Mutations in an antibody Fv directed at the AP-1 gamma-1 GAE domain

The target is the GAE domain of AP-1 complex subunit gamma-1 from Mycosarcoma maydis.

Target sequence: TVAKSHTVYTKHGLTITLTPTTNPARPEIVHITARFTSATSAISNINFQAAVPKTHKLQMQAISNSTVHPDSTETQPLRVMVPPGAAVRLRLRIAFQVDGHSVQDQTDWAQPS

Starting Fv, with heavy (HC) and light (LC) chains each numbered sequentially: VH: EVQLVQSGAEVKKPGESLKISCKGSGYNFDDSYIGWVRQMPGKGLEWMGMIEFFFGDIYYSEKFKVQVTISADKSISTAYLQWSSLKASDTAMYYCAREDMFRNRFGDYWGQGTLVTVSS VL: DIVMTQTPLSLSVTPGQPASISCRSSQSLTSELGNAYLHWYLQKPGQSPQLLIYEVSKRASGVPDRFSGSGSGTDFTLKISRVEAEDVGVYYCMQGHNPLYTFGQGTKVEIK

The two are predicted to dock like this:
């Protein structure tokens, strides 16, 4: 199956998408690539956090660069272990600076069934 | 600064109901768990359960699942621990403790404790 | 429920000497992702518990570096390199591996 990207944040010129994939040999572990892009201005001091229900396990790797420029893409890998039959559920927190302003926002994402 | 403030000490008789509270301040209450921990006189810590607000999950230790009800009122950043009918064996110190849902650190902040005494 | 067993249950230490507390779990606390959710708490006399070490080996804010944690799988250790008077109290391990958390029995540490 082809992995689908899901936009979870589009605000202040920052776009964040999540692309989940699984290995059939370990379907309980969902690999998620978060991708960060900027429309017109550099976005700096990106801090992206995720939380899962206690029935899930989560491990996040570091963002590739905490500054994203309009001509580039930065990434942050996540791995989520889910119980049998469950979908990934995420609470998301994002902080960054753009055009001299600090932004803090929250959103959520649930993997479509 | 993060604070958890619990309701005051209680003296009760067996069979009475009781609801004690834990009010959080200085952080986003909705992004956390509040857990309850019992300590009987002279004994160790026992995790009773916890409530989480964003996903709506409540977890109970099997020991306490039918003995207490854990609830919360998010509008006033307060979690509750409740008994419908107290027993003398419920005499204990009860602590609330926080866990930030983005960090795996149960009890990074604790309330001061609520002493519940149940005697006839 | 995951059973947490501490040894010893009581420890009397000469000031300035090291102390070591063992915690054993009834099943592995290491997730398939490599996380290990084993925490240590100190309850000083008359006080609420306080977090000391989280995720096996990480010191909580303000905790002196004489405290260290180690271990993996089912066997974990808290060490105090030089016990001081303010370190007296009861030490607890706790697992957060599954959503039904459990504490060890506690280890009372005293200065002799």
């Amino acid at each position: 199956t082809v992995a689908k990207s899901h936009t979870v944040y589009t605000k202040h010129g920052l776009t964040i998408t999540l692309t989940p994939t699984t290995n059939p040999a370990r379907p309980e572990i969902v690999h998620i690539t978060a991708r960060f892009t900027s429309a017109t201005s550099a976005i700096s001091n990106i801090n992206f956090q995720a939380a899962v229900p206690k029935t899930h396990k989560l491990q996040m790797q570091a963002i590739s660069n905490s500054t994203v420029h309009p001509d580039s893409t930065e990434t942050q890998p996540l791995r989520v272990m889910v119980p049998p039959g469950a979908a990934v559920r995420l609470r998301l927190r994002i902080a960054f600076q753009v055009d001299g302003h600090s932004v803090q926002d929250q959103t959520d994402w649930a993997q479509p069934s | 600064e993060v604070q958890l403030v619990q309701s005051g000490a209680e003296v009760k008789k067996p069979g009475e109901s009781l609801k004690i509270s834990c009010k959080g301040s200085g952080y986003n209450f909705d992004d956390s768990y509040i857990g309850w921990v019992r300590q009987m006189p002279g004994k160790g810590l026992e995790w009773m359960g916890m409530i989480e607000f964003f996903f709506g999950d409540i977890y109970y230790s099997e020991k306490f699942k039918v003995q207490v009800t854990i609830s919360a009122d998010k509008s006033i950043s307060t979690a509750y621990l409740q008994w419908s009918s107290l027993k003398a064996s419920d005499t204990a110190m009860y602590y609330c403790a926080r866990e930030d849902m983005f960090r795996n650190r149960f009890g990074d902040y604790w309330g001061q404790g609520t002493l519940v005494t149940v005697s006839s | 429920d995951i059973v947490m067993t501490q040894t010893p249950l009581s420890l009397s230490v000469t000031p300035g000497q090291p102390a070591s507390i063992s915690c054993r779990s009834s099943q592995s606390l290491t997730s398939e992702l490599g996380n290990a959710y084993l925490h240590w708490y100190l309850q000083k006399p008359g006080q609420s518990p306080q977090l000391l070490i989280y995720e096996v080996s990480k010191r909580a804010s303000g905790v002196p570096d004489r405290f260290s944690g180690s271990g993996s799988g089912t066997d974990f250790t808290l060490k105090i390199s030089r016990v001081e008077a303010e370190d007296v109290g009861v030490y607890y391990c706790m697992q957060g591996h599954n959503p039904l958390y459990t504490f060890g029995q506690g280890t009372k540490v005293e200065i002799k």

All structures and changes in binding described here are computed predictions rather than measurements.

(1) The first round tests HC p.Met101Ile in CDR-H3, where methionine rests against target Ala51 and Arg91. In the computational screen, the mutation is predicted to leave binding essentially unchanged, and the parent sequence is kept. Isoleucine reaches the same residues, suggesting that either hydrophobic side chain can cover this patch.

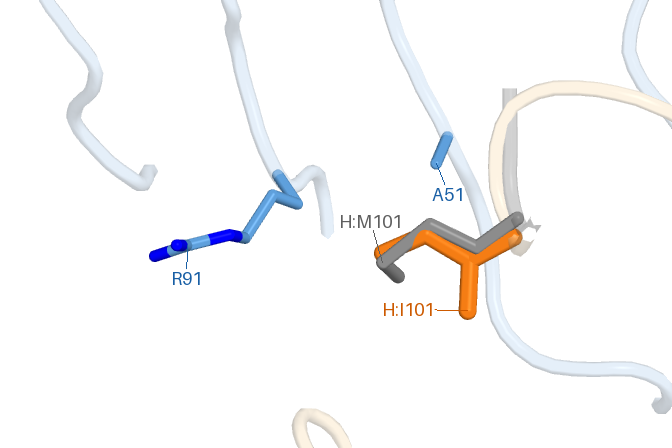
HC p.Met101Ile beside target Ala51 and Arg91, with the old side chain gray, the new one orange and target residues blue. Only one of the repeated predictions is pictured each time, with dashes for its possible hydrogen bonds; the description keeps to bonds found in a majority of the models.

(2) HC p.Asp57Met replaces a CDR-H2 aspartate that only grazes target Pro53. The modelled interface is plausibly a little less stable, so the mutation is dropped. Methionine finds no lasting partner, and the backbone hydrogen bond from LC Leu33 to target Arg79 disappears. Exchanging a charged group for an unused hydrophobic one may account for the small cost.

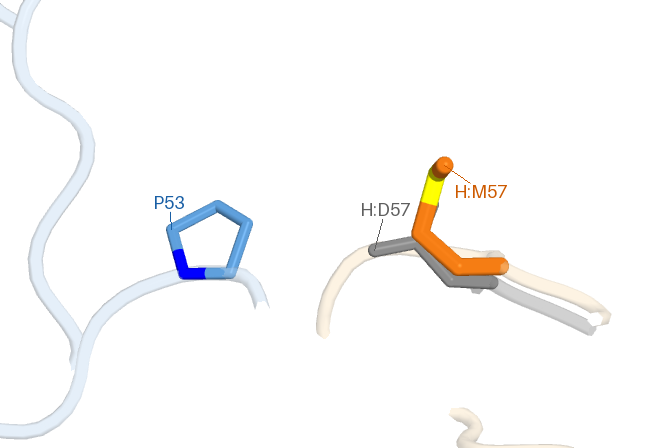
HC p.Asp57Met with target Pro53.

(3) This round pairs LC p.Ser31His in CDR-L1 with LC p.Tyr101Asp in CDR-L3. The serine brushes target Lys57, and the tyrosine hydrogen-bonds to target Lys54. Predicted affinity is slightly improved, and both mutations enter the parent sequence. Histidine lies against Lys57, while aspartate forms a salt bridge with Lys54. Fuller packing and charge pairing could each help, but their effects cannot be separated.

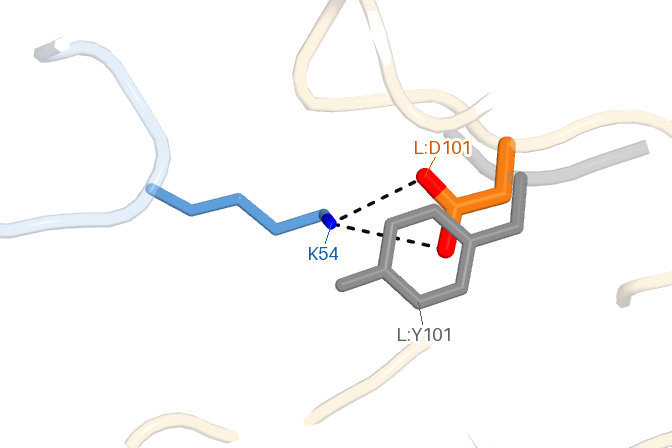
LC p.Tyr101Asp with target Lys54.

(4) HC p.Asn104Arg alters a CDR-H3 residue with no persistent target contact. It makes predicted binding no different to speak of and is not retained. Arginine reaches target Lys54 and hydrogen-bonds to the backbone there and at His56. Its positive charge also sits near that of Lys54, which may cancel the benefit.

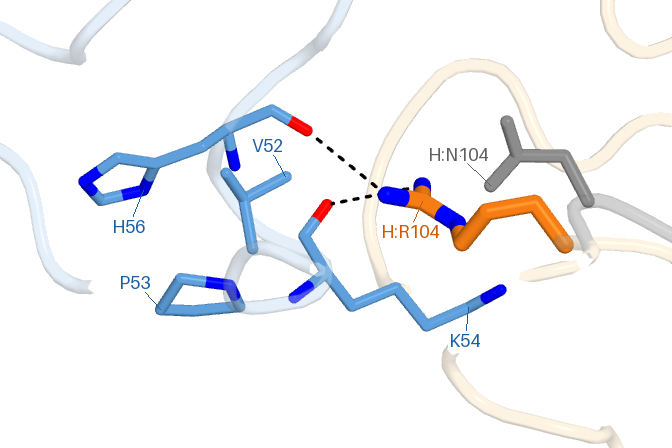
HC p.Asn104Arg with target Val52, Pro53, Lys54 and His56.

(5) HC p.Asp31Asn, HC p.Met101Ile and LC p.His97Phe are introduced together. The CDR-H1 aspartate forms salt bridges with target Arg91 and Arg93, the methionine covers target Ala51 and Arg91, and the CDR-L3 histidine makes a backbone hydrogen bond to target Lys57. The main finding is that the combination strengthens the predicted interaction, and it becomes the parent sequence. Asparagine hydrogen-bonds to target Arg91 and Gln106, while the other two positions keep their contacts. Elsewhere, HC Phe54 gains target Leu90 and LC His31 gains target Met81, although LC Asp101 loses its salt bridge. A neutral amide may suit the mixed arginine and glutamine site, but no single mutation can be credited; the isoleucine alone made little difference in round 1.

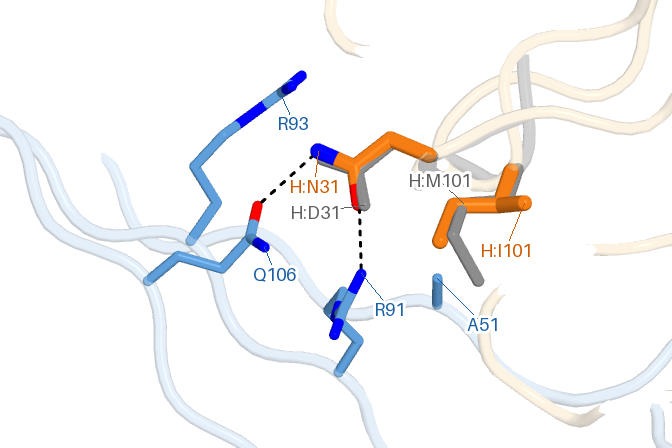
HC p.Asp31Asn and HC p.Met101Ile with target Ala51, Arg91, Arg93 and Gln106.

(6) HC p.Asp30Thr changes a CDR-H1 residue whose backbone hydrogen-bonds to target Arg91. Once it is introduced, the computed interaction persists much as before, and the parent sequence stands. Threonine keeps the bond, probably because a main-chain contact depends little on the side chain.

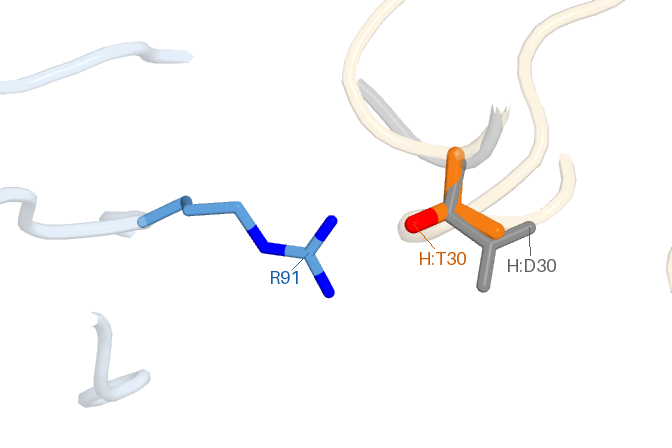
HC p.Asp30Thr with target Arg91.

(7) LC p.Tyr37Val removes a CDR-L1 ring that leans on target Lys57. The screen predicts about the same binding, and the mutation is set aside. The shorter valine makes no sustained contact, while LC Glu32 picks up target Ile29. The tyrosine contact therefore seems either minor or readily compensated.

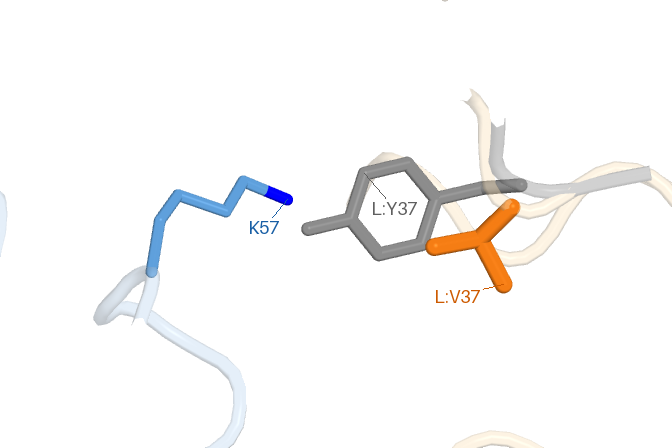
LC p.Tyr37Val with target Lys57.

(8) This round combines HC p.Asp30Thr, HC p.Tyr33Asn and LC p.Gly34Glu. In CDR-H1, the aspartate bonds through its backbone to target Arg91, and the tyrosine lies against target Lys54 and hydrogen-bonds to its backbone. The CDR-L1 glycine has no regular partner. The modelled interface is plausibly as stable as before, so the set is not adopted. Threonine hydrogen-bonds to Arg91, and asparagine scarcely reaches Lys54, whose backbone now bonds to HC Glu52. The new glutamate meets target Lys57 and Leu58, bonding to the latter's backbone, while LC Tyr37 loses Lys57. These gains and losses may balance.

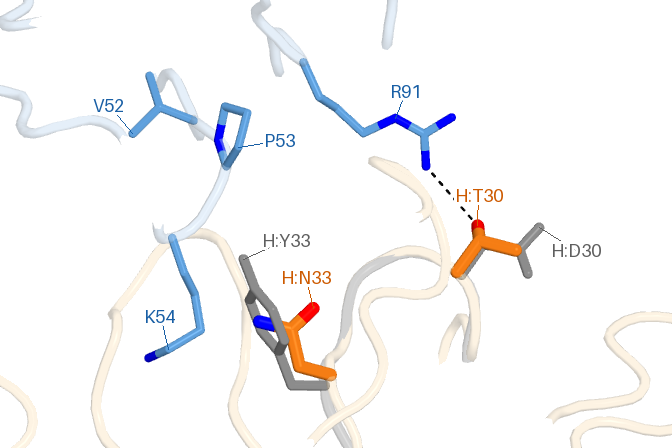
HC p.Tyr33Asn and HC p.Asp30Thr with target Val52, Pro53, Lys54 and Arg91.

(9) LC p.Leu33Thr replaces a CDR-L1 leucine that sits against target Gln59 and Arg79 and makes a backbone hydrogen bond to Gln59. Predicted affinity is compromised, and leucine stays. Threonine preserves both Gln59 contacts but loses Arg79. A short polar side chain probably cannot cover the arginine as leucine does, and a new salt bridge from LC Glu32 to Arg79 apparently fails to compensate.

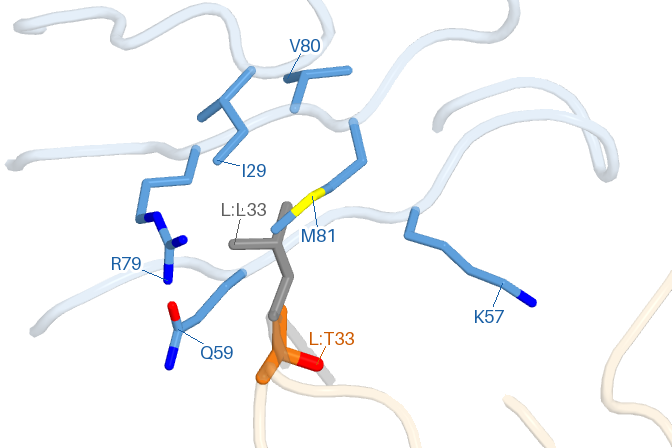
LC p.Leu33Thr with target Ile29, Lys57, Gln59, Arg79, Val80 and Met81.

(10) HC p.Phe55Met accompanies LC p.Pro99Gln. The CDR-H2 phenylalanine spans target Ala51, Val52, Pro53 and Arg89, with a backbone hydrogen bond to Arg89, and the CDR-L3 proline touches target Lys54 and Thr55. The pair makes little difference to predicted binding and is not kept. Methionine retains only the packing against Pro53 and Arg89, but neighbouring HC Phe54 takes up Val52 and Pro53. Glutamine keeps the proline's contacts and adds a hydrogen bond to the Lys54 backbone. Either gain may offset the missing ring.

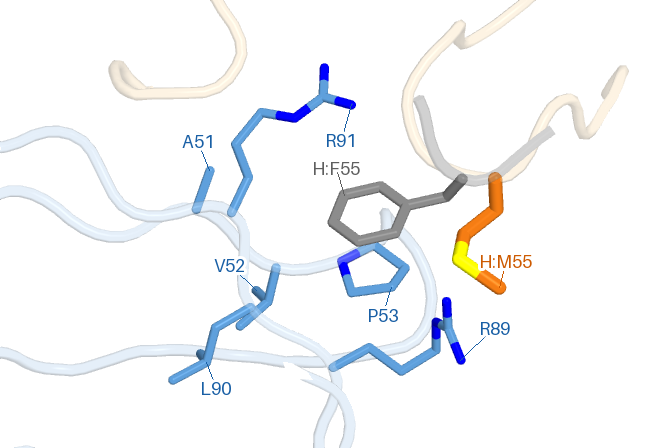
HC p.Phe55Met with target Ala51 to Pro53 and Arg89 to Arg91.

(11) HC p.Asn104Arg returns, now with LC p.Asn98Thr in CDR-L3. The HC asparagine skims target Lys54, and the LC asparagine has no stable contact. The point to note is that the pair leaves the predicted interaction largely alone, and the parent sequence is unchanged. Threonine makes only glancing contact with Lys54. Arginine again bonds to that residue's backbone while bringing like charges together, suggesting the same trade-off as in round 4.

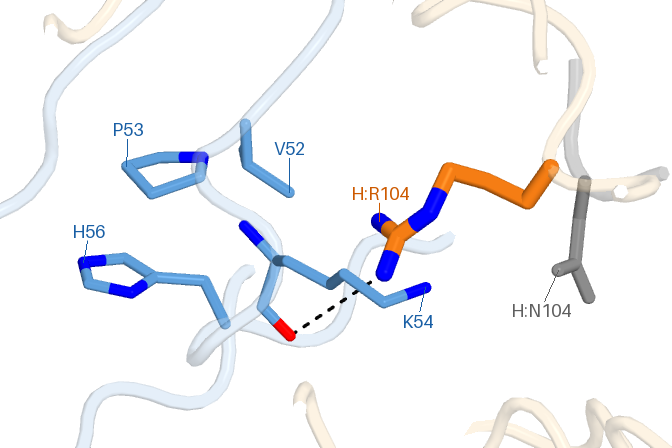
HC p.Asn104Arg beside target Val52, Pro53, Lys54 and His56.

(12) This round joins HC p.Tyr33Glu, HC p.Tyr59Ser and LC p.Leu33Tyr. Both HC tyrosines lie against target Lys54, with Tyr33 bonding to its backbone and Tyr59, in CDR-H2, also touching target Thr55. The leucine contacts target Gln59 and Arg79. Once these mutations are introduced, the predicted interaction weakens greatly, and all are discarded. The new glutamate and LC Asp101 form salt bridges with Lys54, but serine makes no lasting contact and HC Met50 also loses that lysine. LC Tyr33 rests on target Ile29 and Arg79, keeping only the backbone bond to Gln59. Charge pairing may be a poor substitute for packing around Lys54, although the bulkier LC residue could also be responsible.

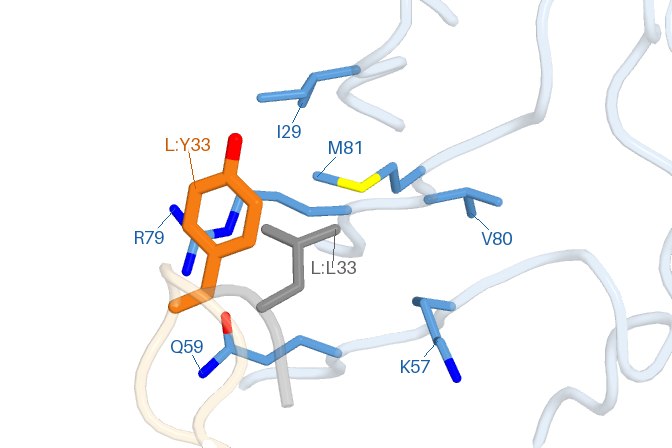
LC p.Leu33Tyr with target Ile29, Lys57, Gln59, Arg79, Val80 and Met81.

(13) HC p.Tyr33Asn is tested alone, removing the tyrosine that flanks target Lys54 and bonds to its backbone. In the screen, it is predicted to strengthen binding slightly, and it joins the parent sequence. Asparagine hardly contacts Lys54, but HC Glu52 takes over the backbone bond and HC Asp30 gains a salt bridge with target Arg91. The smaller residue may let its neighbours settle more favorably. Round 8 had threonine at HC position 30 and could not form that bridge, which might explain its lack of gain.

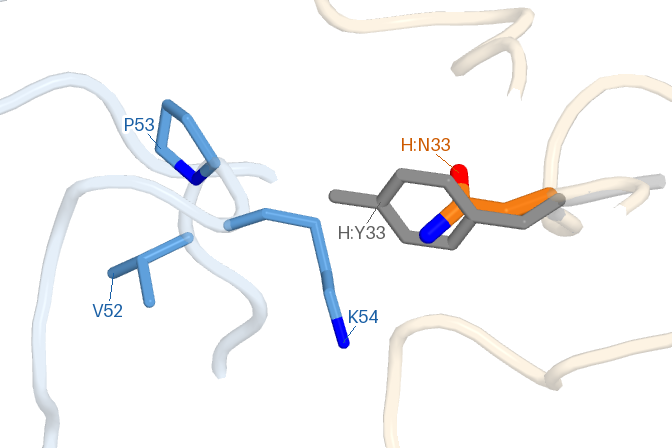
HC p.Tyr33Asn with target Val52, Pro53 and Lys54.

(14) LC p.Leu33Ile is paired with LC p.Tyr37Lys. The leucine now contacts target Lys57, Gln59 and Arg79, and the tyrosine touches Lys57. Predicted affinity is essentially unaltered, and neither mutation is retained. Isoleucine loses Gln59, including the backbone bond, but covers target Ile29, Lys57, Leu58 and Arg79. The new lysine finds no steady partner. Unlike threonine, isoleucine may preserve enough hydrophobic bulk for this site.

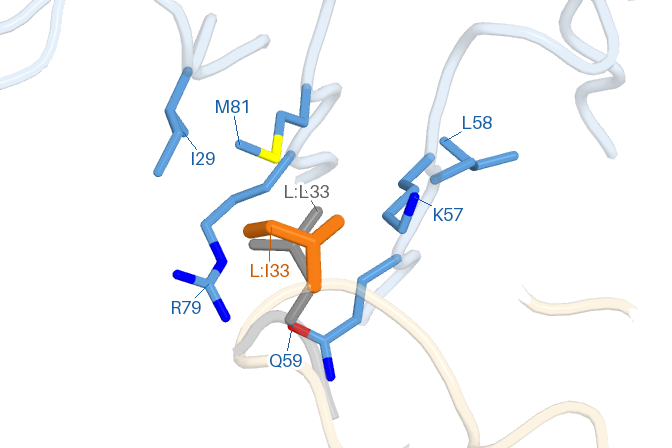
LC p.Leu33Ile with target Ile29, Lys57, Leu58, Gln59, Arg79 and Met81.

(15) HC p.Asp30Thr is combined with LC p.Thr30Tyr and LC p.Gly34Glu. The aspartate forms a salt bridge with target Arg91; in CDR-L1, the threonine has no consistent contact and the glycine grazes target Gln59. The combination makes computed binding neither clearly stronger nor weaker and is not adopted. HC Thr30 substitutes a hydrogen bond for the bridge, tyrosine remains unengaged, and glutamate meets target Lys57 and Leu58. Its bond to the Leu58 backbone replaces one from LC Asn35, and LC Asp101 regains its bridge to target Lys54, so the contacts seem to be redistributed without net benefit.

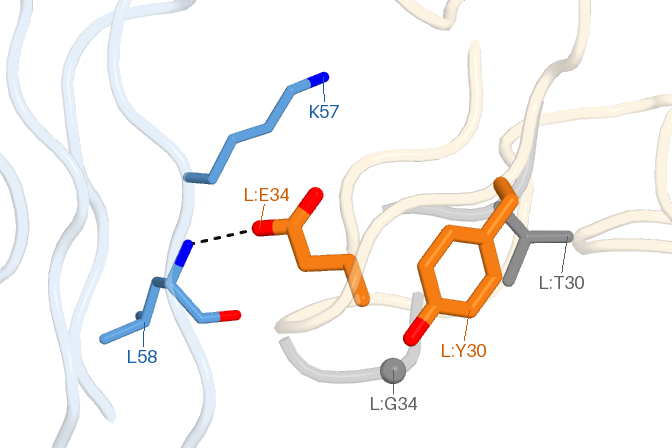
LC p.Gly34Glu and LC p.Thr30Tyr with target Lys57 and Leu58.

The best design is the parent sequence established in round 13, which is predicted to bind far better than the starting Fv and has a confidently modelled interface. It carries HC p.Asp31Asn, p.Tyr33Asn and p.Met101Ile, together with LC p.Ser31His, p.His97Phe and p.Tyr101Asp.

Final sequence: VH: EVQLVQSGAEVKKPGESLKISCKGSGYNFDNSNIGWVRQMPGKGLEWMGMIEFFFGDIYYSEKFKVQVTISADKSISTAYLQWSSLKASDTAMYYCAREDIFRNRFGDYWGQGTLVTVSS VL: DIVMTQTPLSLSVTPGQPASISCRSSQSLTHELGNAYLHWYLQKPGQSPQLLIYEVSKRASGVPDRFSGSGSGTDFTLKISRVEAEDVGVYYCMQGFNPLDTFGQGTKVEIK

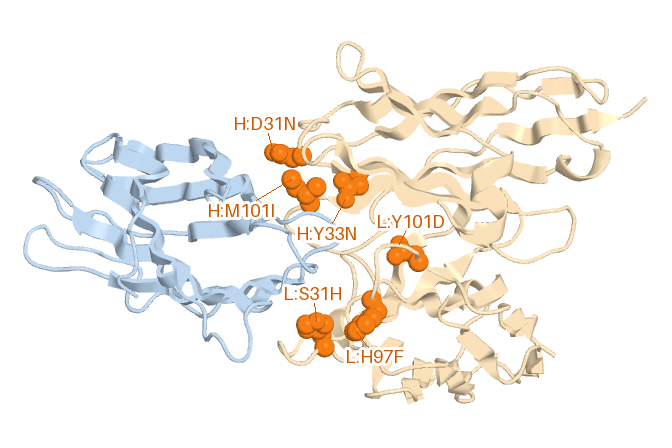
The final complex, with the target pale blue, the binder pale orange and side chains that differ from the start as orange spheres.

The predictions favor hydrophobic cover over the target strands around Ala51 and Arg91, supplied by HC Phe54, Phe55 and Phe102 with isoleucine or methionine at HC position 101. Polar partners border this patch: HC Asn31 bonds to target Arg91 and Gln106, and HC position 30 accepts aspartate or threonine. At target Lys54, the favored arrangement combines a salt bridge from HC Glu99, a hydrogen bond from HC Glu52 and packing from HC Met50, HC Tyr59 and LC Pro99, with a slight preference for asparagine over tyrosine at HC position 33. Several of these residues are never varied, so their importance is inferred from contacts alone. Near target Lys57, Gln59 and Arg79, the models favor leucine, or possibly isoleucine, at LC position 33, alongside LC His31.

The predictions argue against shortening LC Leu33 to threonine and, more mildly, against methionine at HC position 57. They most strongly disfavor stripping the packing around target Lys54 while enlarging LC position 33. Extra hydrogen bonds bring no expected gain when they also place a positive charge beside that lysine.